The target was a type II toxin-antitoxin system YafQ family toxin from Gammaproteobacteria.

Target sequence: MKNKLRILKPSNQFKRDLKKYLTETISSDYLVVMSCLLKDEIIPEKYRDHALTGDLKGCRDCHIKPDLVLIYRDTGERIELLRLGSHSELF

Starting nanobody, numbered sequentially along the chain: QVQLQESGGGLVQAGGSLRLSCAASGSIFRILSMGWYRQAPGKQRELVAVIILGLPFYADSVKGRFTISRDNAKNTVYLQMDSLRPEDTAVYYCNALIVGSTPGEYWGQGTQVTVSS

This is the structural model for those sequences.
């Protein structure tokens, strides 16, 4: 939806994760990923955005940085920001 | 295409207060984060306070003394600095991550805050 930006909705756990990774999150990579999500545009391939399976079916994994993973759910108008952290922490 | 204009710095006695402002202007669709860093002589720039996803975050050194707030209608962030200490002396820089025609990170020119004992 080019004319309407989507809603970013952080979970309570994401807010705690964000506090822990605040400095890494304030970056051009975060800006690009969030801009794409807000505008419903394709996330560049370097961020390895992909669907998750198993217990996390319905969620997506995006590598904002090589070891800074965003787990989110795309519900259409809303992007639910679920987790933020290293791969080993989140998996 | 985006400019950050800071104001409010100066000289103040220990225990005093200052209020910094930073206004963003230009081609802005969404501000993803907006806040303040500071750099004292001989030290690395450090995060002071930021609003991101509507949430305020503070460095431990300023928690309880500084309050960040945002006026969304004016694309302006404020830093209320109370109970100032000599160690708060630094150049304070506004920083923002802004979605516009292209996404961009922006910095203000910096404003000096000097706290005398």
């Amino acid at each position: 939806m080019k004319n309407k930006l989507r809603i970013l909705k952080p979970s309570n756990q994401f807010k705690r994760d964000l506090k822990k990774y605040l400095t890494e999150t304030i970056s051009s990579d975060y800006l690009v990923v969030m801009s794409c999500l807000l505008k419903d545009e394709i996330i560049p391939e370097k961020y390895r955005d992909h669907a998750l399976t198993g217990d996390l079916k319905g969620c997506r994994d995006c590598h904002i940085k090589p070891d800074l993973v965003l787990i989110y759910r795309d519900t259409g108008e809303r992007i639910e920001l679920l987790r933020l952290g290293s791969h080993s922490e989140l998996f | 295409q985006v400019q950050l204009q800071e104001s409010g710095g100066g000289l103040v006695q220990a225990g005093g207060s200052l209020r910094l402002s930073c206004a963003a202007s230009g081609s802005i669709f969404r501000i993803l984060s907006m806040g303040w860093y500071r750099q004292a002589p001989g030290k690395q720039r450090e995060l002071v306070a930021v609003i991101i996803l509507g949430l305020p975050f503070y460095a431990d050194s300023v928690k309880g003394r500084f309050t960040i707030s945002r006026d969304n209608a004016k694309n302006t962030v404020y830093l209320q600095m109370d109970s100032l200490r000599p160690e708060d002396t630094a150049v304070y820089y506004c920083n923002a991550l802004i979605v516009g025609s292209t996404p961009g990170e922006y910095w203000g020119q910096g404003t000096q805050v000097t706290v005398s004992s």

All structures and binding effects described here, however plausible, were computed rather than measured.

## Design 1: R30F

In the binder's CDR1, Arg30 lay against target Leu38. With phenylalanine there, the design ranked higher than the start and became the incumbent. The ring kept Leu38 and reached target Leu8, suggesting that an aromatic group suited this hydrophobic patch better than a charged one.

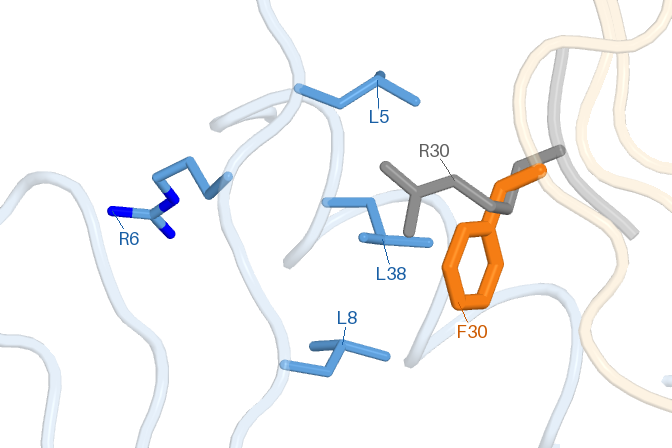
R30F near target Leu8 and Leu38, with the old side chain gray, the new one orange and target residues blue. Only one of the repeated predictions is pictured each time, with dashes for its possible hydrogen bonds; the text follows the consensus of the predictions, so the two can differ.

## Design 2: L32S

Binder Leu32, also in CDR1, rested on Tyr30, Leu31 and Met34 of a target helix. Predicted affinity decreased with serine, which only grazed Tyr30 and Leu31. It was probably too small and polar to cover this surface, and CDR3 also lost its backbone hydrogen bonds to target Lys39.

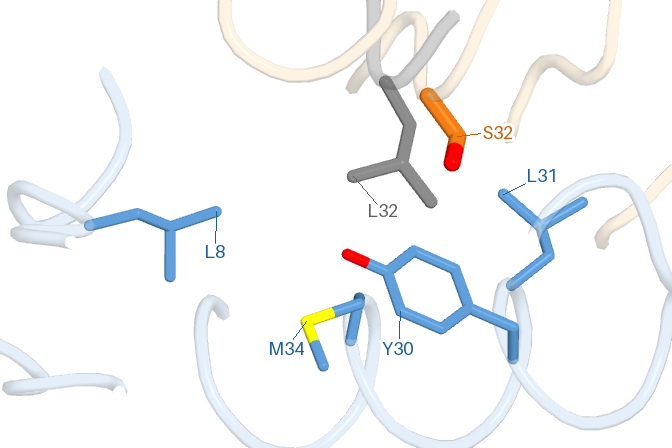
L32S with target Tyr30, Leu31 and Met34.

## Design 3: G104L

Gly104 in the binder's CDR3 only brushed target Leu31. Leucine left the ranking about the same, and the incumbent stayed. The larger side chain made equally faint contact, so it apparently found little to bury.

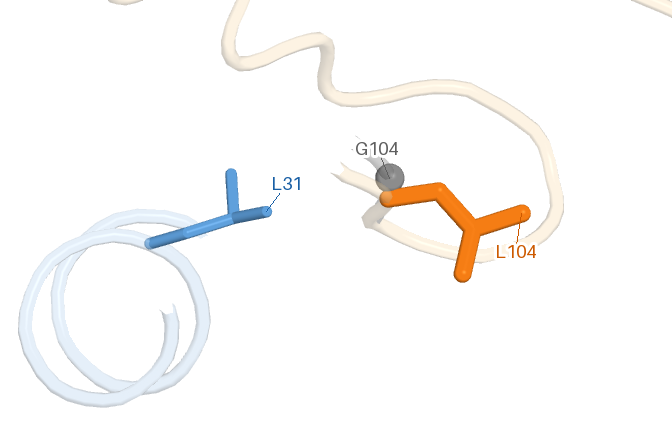
G104L beside target Leu31.

## Design 4: F29Y

The binder's Phe29, in CDR1, touched target Leu5 and Lys39. Predicted affinity was essentially unchanged by tyrosine, which was not kept. It retained Lys39 but not Leu5, hinting that the latter contact mattered little.

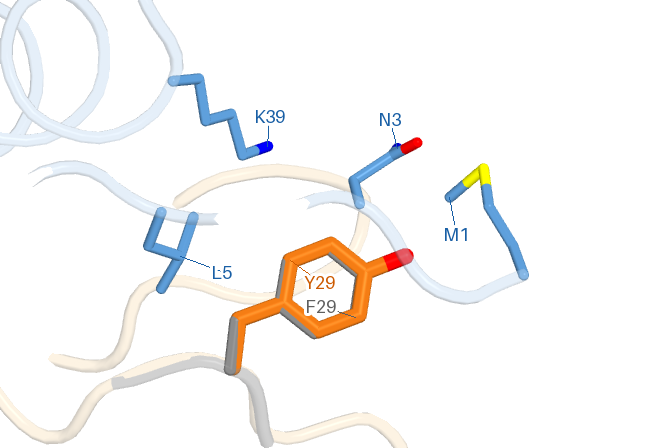
F29Y near target Leu5 and Lys39.

## Design 5: L53N

In CDR2, binder Leu53 sat loosely among target Leu8, Phe14, Tyr30 and Leu81. Asparagine was predicted to improve binding, and this design became the incumbent. Asn53 lay against target Tyr30 and hydrogen-bonded to it, while binder Ile52 also gained contact with that tyrosine. A compact polar partner probably served this site better than a poorly seated leucine.

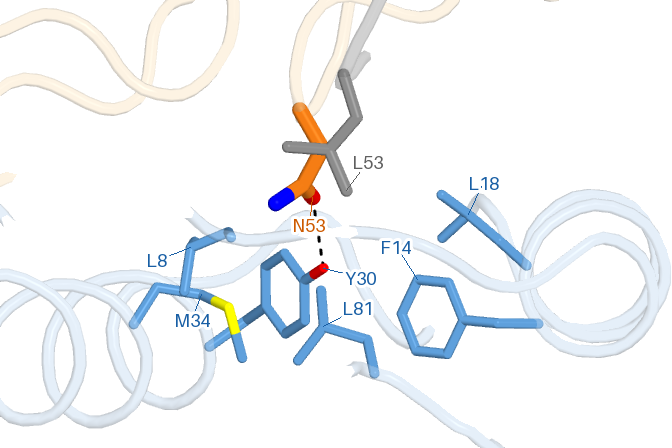
L53N among target Leu8, Phe14, Tyr30 and Leu81.

## Design 6: L55E, L97G, I98L, P103T

Binder Leu55 in CDR2 contacted target Pro10 and Lys15. In CDR3, Leu97 covered target Ile26, Ser27 and Leu31, Ile98 grazed Leu31, and Pro103 met Leu31 and Val32.

The design ranked far lower than the incumbent. Glu55 formed a salt bridge with target Lys15, but Gly97, Leu98 and Thr103 made only glancing contacts. Lost hydrophobic packing may have outweighed the charge pair, though no mutation was tested alone.

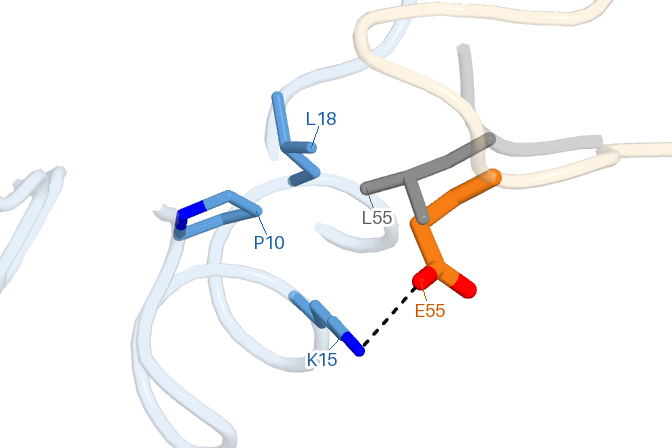
L55E with target Pro10, Lys15 and Leu18.

## Design 7: F29G, F30M, N53Y, L97Y

Binder Phe29 touched target Leu5 and Lys39, and Phe30 touched Leu38. Asn53 bonded to target Tyr30, while Leu97 lay over Ile26, Ser27 and Leu31.

Predicted affinity decreased sharply. Gly29 had no steady contact, yet Met30 added target Leu8, Tyr97 kept the leucine's partners, and Tyr53 retained the hydrogen bond while reaching Leu8, Pro10, Phe14, Leu18 and Leu81. Broader contact did not guarantee a better design, and the cause could not be assigned to one mutation.

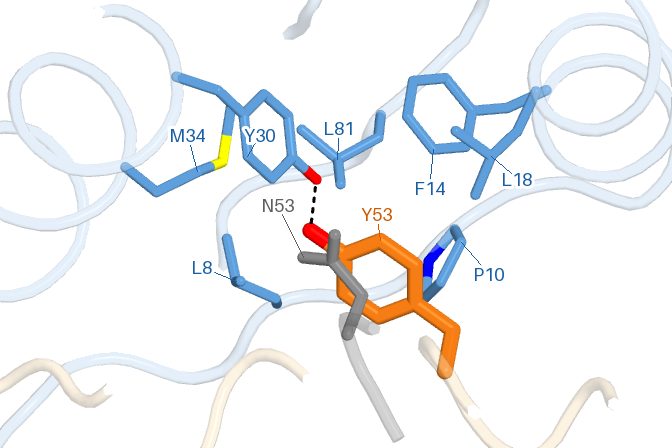
N53Y among target Leu8, Pro10, Phe14, Leu18, Tyr30 and Leu81.

## Design 8: V50I

Val50 in the binder's CDR2 sat against target Leu22 and Ile26. Isoleucine was predicted to impair binding. Its partners were the same, so the contacts did not explain the loss; the extra carbon may have crowded a snug site.

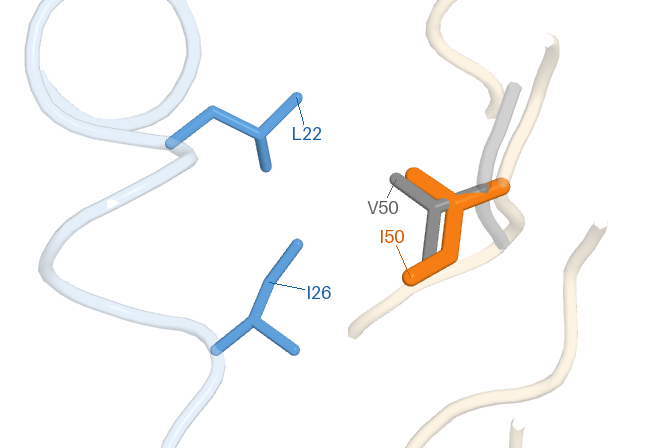
V50I against target Leu22 and Ile26.

## Design 9: L32F, N53D, L55F, S101E

Binder Leu32 lay on target Tyr30, Leu31 and Met34, Asn53 bonded to Tyr30, and Leu55 touched Pro10 and Lys15. Ser101 in CDR3 had no steady partner.

This combination ranked much lower. Asp53 and Phe55 preserved their predecessors' contacts, and Glu101 stayed unengaged. Phe32 traded target Tyr30 for Ser35 and Leu38, making its bulk a possible cause, although the new charges could also have contributed.

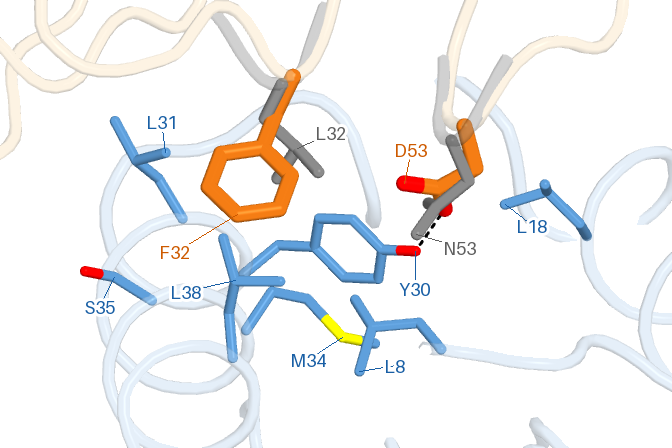
L32F and N53D near target Tyr30, Leu31, Met34, Ser35 and Leu38.

## Design 10: S33A, G100S, S101E, G104A

Binder Ser33 in CDR1 and Gly100 and Ser101 in CDR3 lacked steady target contacts, while Gly104 skimmed target Leu31.

Predicted affinity increased, and all four mutations passed into the new incumbent. Ser100 and Glu101 made backbone hydrogen bonds to target Lys39, and binder Val99 and Pro103 settled against target Ser35. Ala33 remained unengaged and Ala104 marginal. Replacing glycines may have steadied CDR3, but no single mutation could be credited.

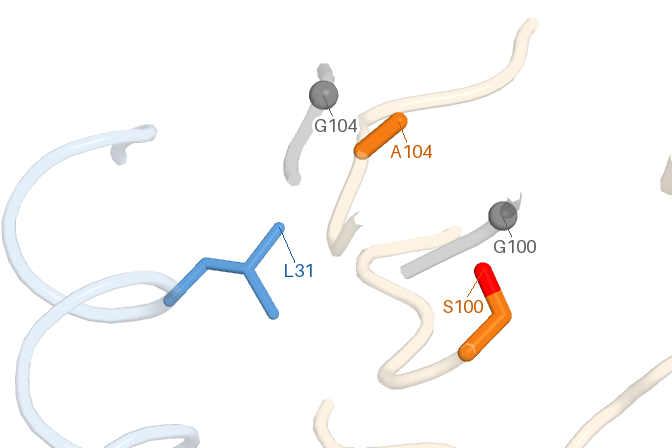
G104A and G100S, shown with target Leu31.

## Design 11: L32K, N53V, V99K, E105Y

Binder Leu32 covered target Tyr30, Leu31 and Met34, and Asn53 bonded to Tyr30. In CDR3, Val99 met target Ser35 and Glu105 brushed Leu31.

The design ranked far below the incumbent and had no reliable bound arrangement, so new contacts could not be read. Plausible liabilities included a lysine facing the hydrophobic helix surface, another near target Lys39, and a valine side chain unable to hydrogen-bond.

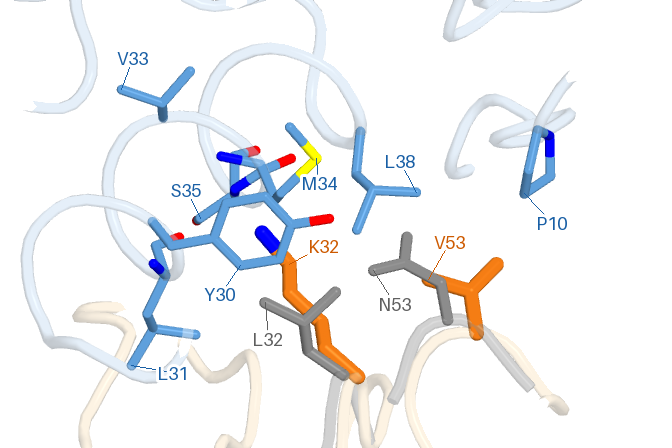
L32K and N53V laid onto the earlier design's pose, near target Tyr30, Leu31 and Met34.

## Design 12: V99S

This mutation changed only binder Val99, which rested on target Ser35. Serine was predicted to impair binding severely. It merely skimmed target Leu31, Ser35 and Lys39, and the backbone bonds from binder Ser100 and Glu101 to Lys39 disappeared. Valine's branched, nonpolar side chain probably helped hold the loop in position.

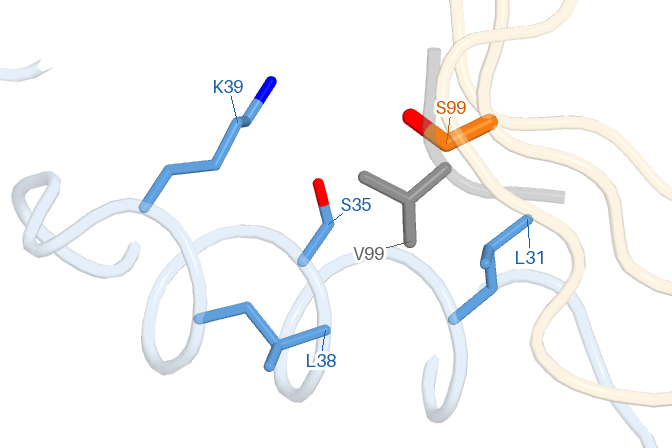
V99S near target Leu31, Ser35 and Lys39.

## Design 13: L32F

Phenylalanine, this time alone, replaced binder Leu32 against target Tyr30, Leu31 and Met34. Predicted affinity decreased steeply. The ring lost Tyr30 and spread to Leu8, Ser35 and Leu38, while CDR3 lost its bonds to target Lys39 and Val99's contact with Ser35. The bulkier residue seemed to disturb the neighbouring loop, and it could have accounted for much of the loss in design 9.

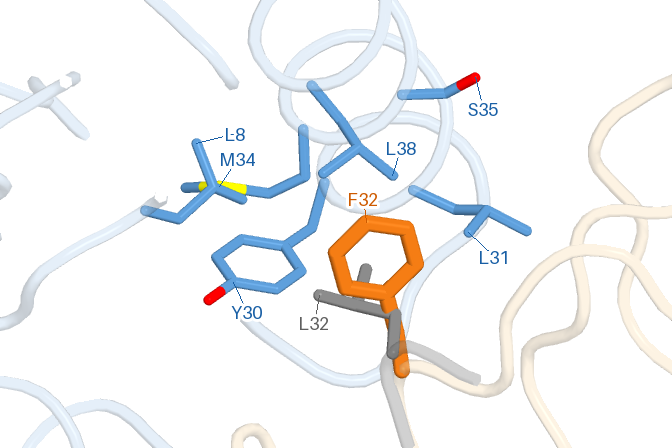
L32F among target Leu8, Tyr30, Leu31, Met34, Ser35 and Leu38.

## Design 14: L32F, N53L, F57Y, A104G

Binder Leu32 and Asn53 both engaged target Tyr30, with Leu32 also on Leu31 and Met34. Phe57 in CDR2 lay along target Leu18, Lys19 and Leu22, and Ala104 grazed Leu31.

The result ranked far lower. Tyr57 kept its packing and added a hydrogen bond to the backbone of target Lys15, while Gly104 stayed marginal. Phe32 lost target Leu31, and Leu53 exchanged Tyr30 for Leu8. Phe32 and Leu53 had each fared worse than the incumbent's residues in single comparisons, so they probably masked any effect of Tyr57.

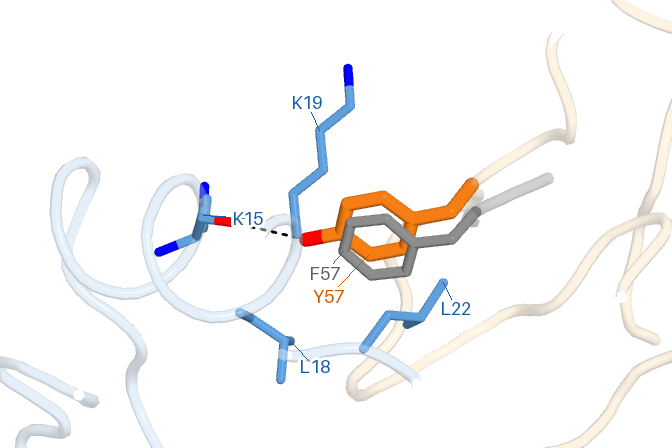
F57Y with target Lys15, Leu18, Lys19 and Leu22.

## Design 15: L32R

Arginine took the place of binder Leu32 over target Tyr30, Leu31 and Met34. It was predicted to impair binding greatly, and the complex could not be modelled with confidence. A long, charged side chain was presumably costly to bury against these largely nonpolar residues.

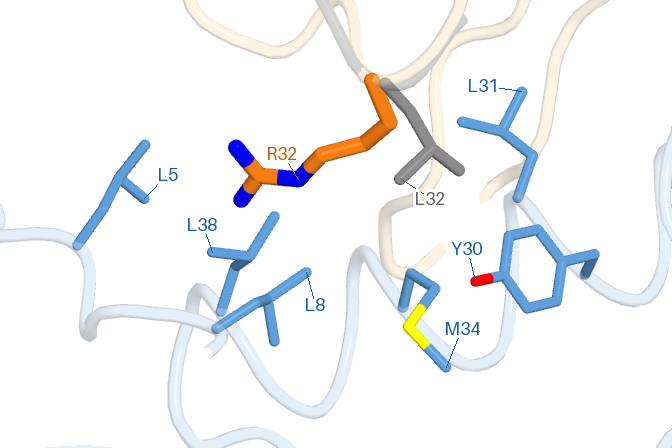
L32R laid onto the earlier design's pose, near target Tyr30, Leu31 and Met34.

## Design 16: L32M

Methionine offered a flexible, nonpolar substitute for binder Leu32 on target Tyr30, Leu31 and Met34. The design ranked lower. Met32 kept these partners, yet CDR3 again lost its bonds to target Lys39 and Val99's contact with Ser35. Leucine's shape, as well as its hydrophobicity, therefore seemed to matter.

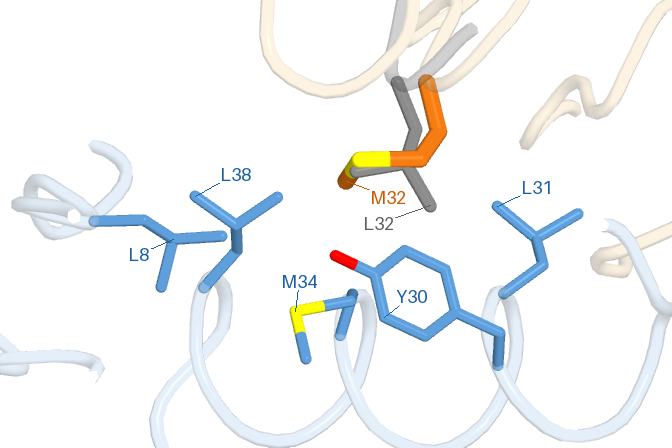
L32M against target Tyr30, Leu31 and Met34.

## Design 17: L32R, N53S, L55F, P103L

Binder Leu32 contacted target Tyr30, Leu31 and Met34, and Asn53 bonded to Tyr30. Leu55 touched target Lys15, and Pro103 met Leu31 and Ser35.

Predicted affinity decreased drastically, with no dependable placement of the nanobody. Arg32 alone had given the same result, so little could be learned about the other mutations.

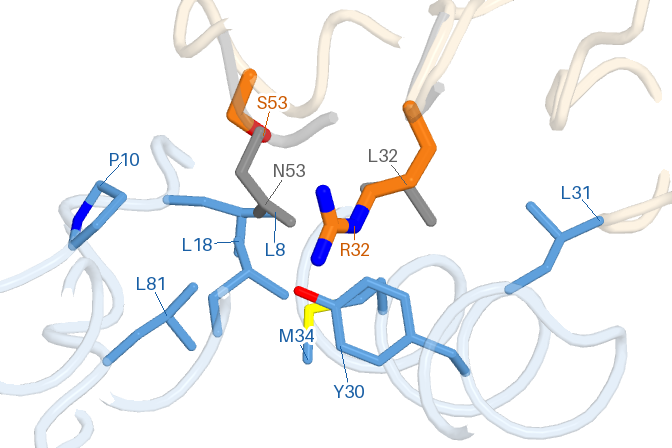
L32R and N53S laid onto the earlier design's pose, near target Leu18, Tyr30, Leu31 and Met34.

## Design 18: V99I

Binder Val99, against target Ser35, was lengthened by one carbon. The design ranked lower than the incumbent. Ile99 kept Ser35 and added target Leu31, but binder Glu101 lost its backbone bond to Lys39. Together with the serine result, this suggested that valine was about the size needed to seat the loop.

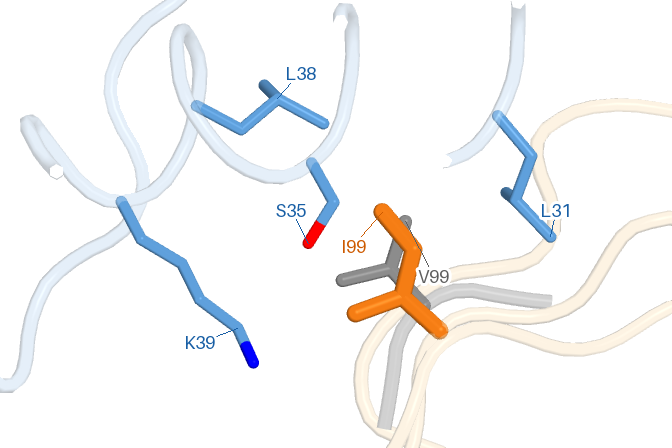
V99I near target Leu31, Ser35 and Lys39.

## What the predictions favored

Design 10 was the best overall and ranked far higher than the start, with a confidently modelled interface. It carried R30F, S33A, L53N, G100S, S101E and G104A.

Final sequence: QVQLQESGGGLVQAGGSLRLSCAASGSIFFILAMGWYRQAPGKQRELVAVIINGLPFYADSVKGRFTISRDNAKNTVYLQMDSLRPEDTAVYYCNALIVSETPAEYWGQGTQVTVSS

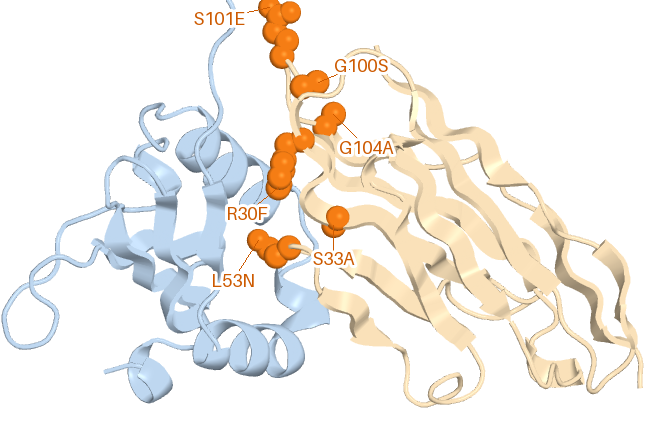
The final complex, with the target pale blue, the binder pale orange and side chains that differ from the start as orange spheres.

The predictions favored closely fitted nonpolar side chains along the target's helices. Binder Leu32, on target Tyr30, Leu31 and Met34, outranked smaller, bulkier, more flexible and charged replacements. Valine was preferred at binder position 99 against target Ser35 and at position 50 against Leu22 and Ile26, while phenylalanine outranked arginine at position 30 beside Leu38. Binder Leu47, Ile52, Leu55, Phe57, Leu97 and Pro103 completed the packing, although none was mutated alone.

The favored polar features were binder Asn53 bonded to target Tyr30 and a CDR3 backbone placed to bond with target Lys39. Binder positions 29 and 104 tolerated the single mutations tried. The predictions argued against charge or an aromatic ring at binder position 32, serine at 99, and extra bulk at 50 or 99, especially where added contact came at the expense of CDR3's hold on the target.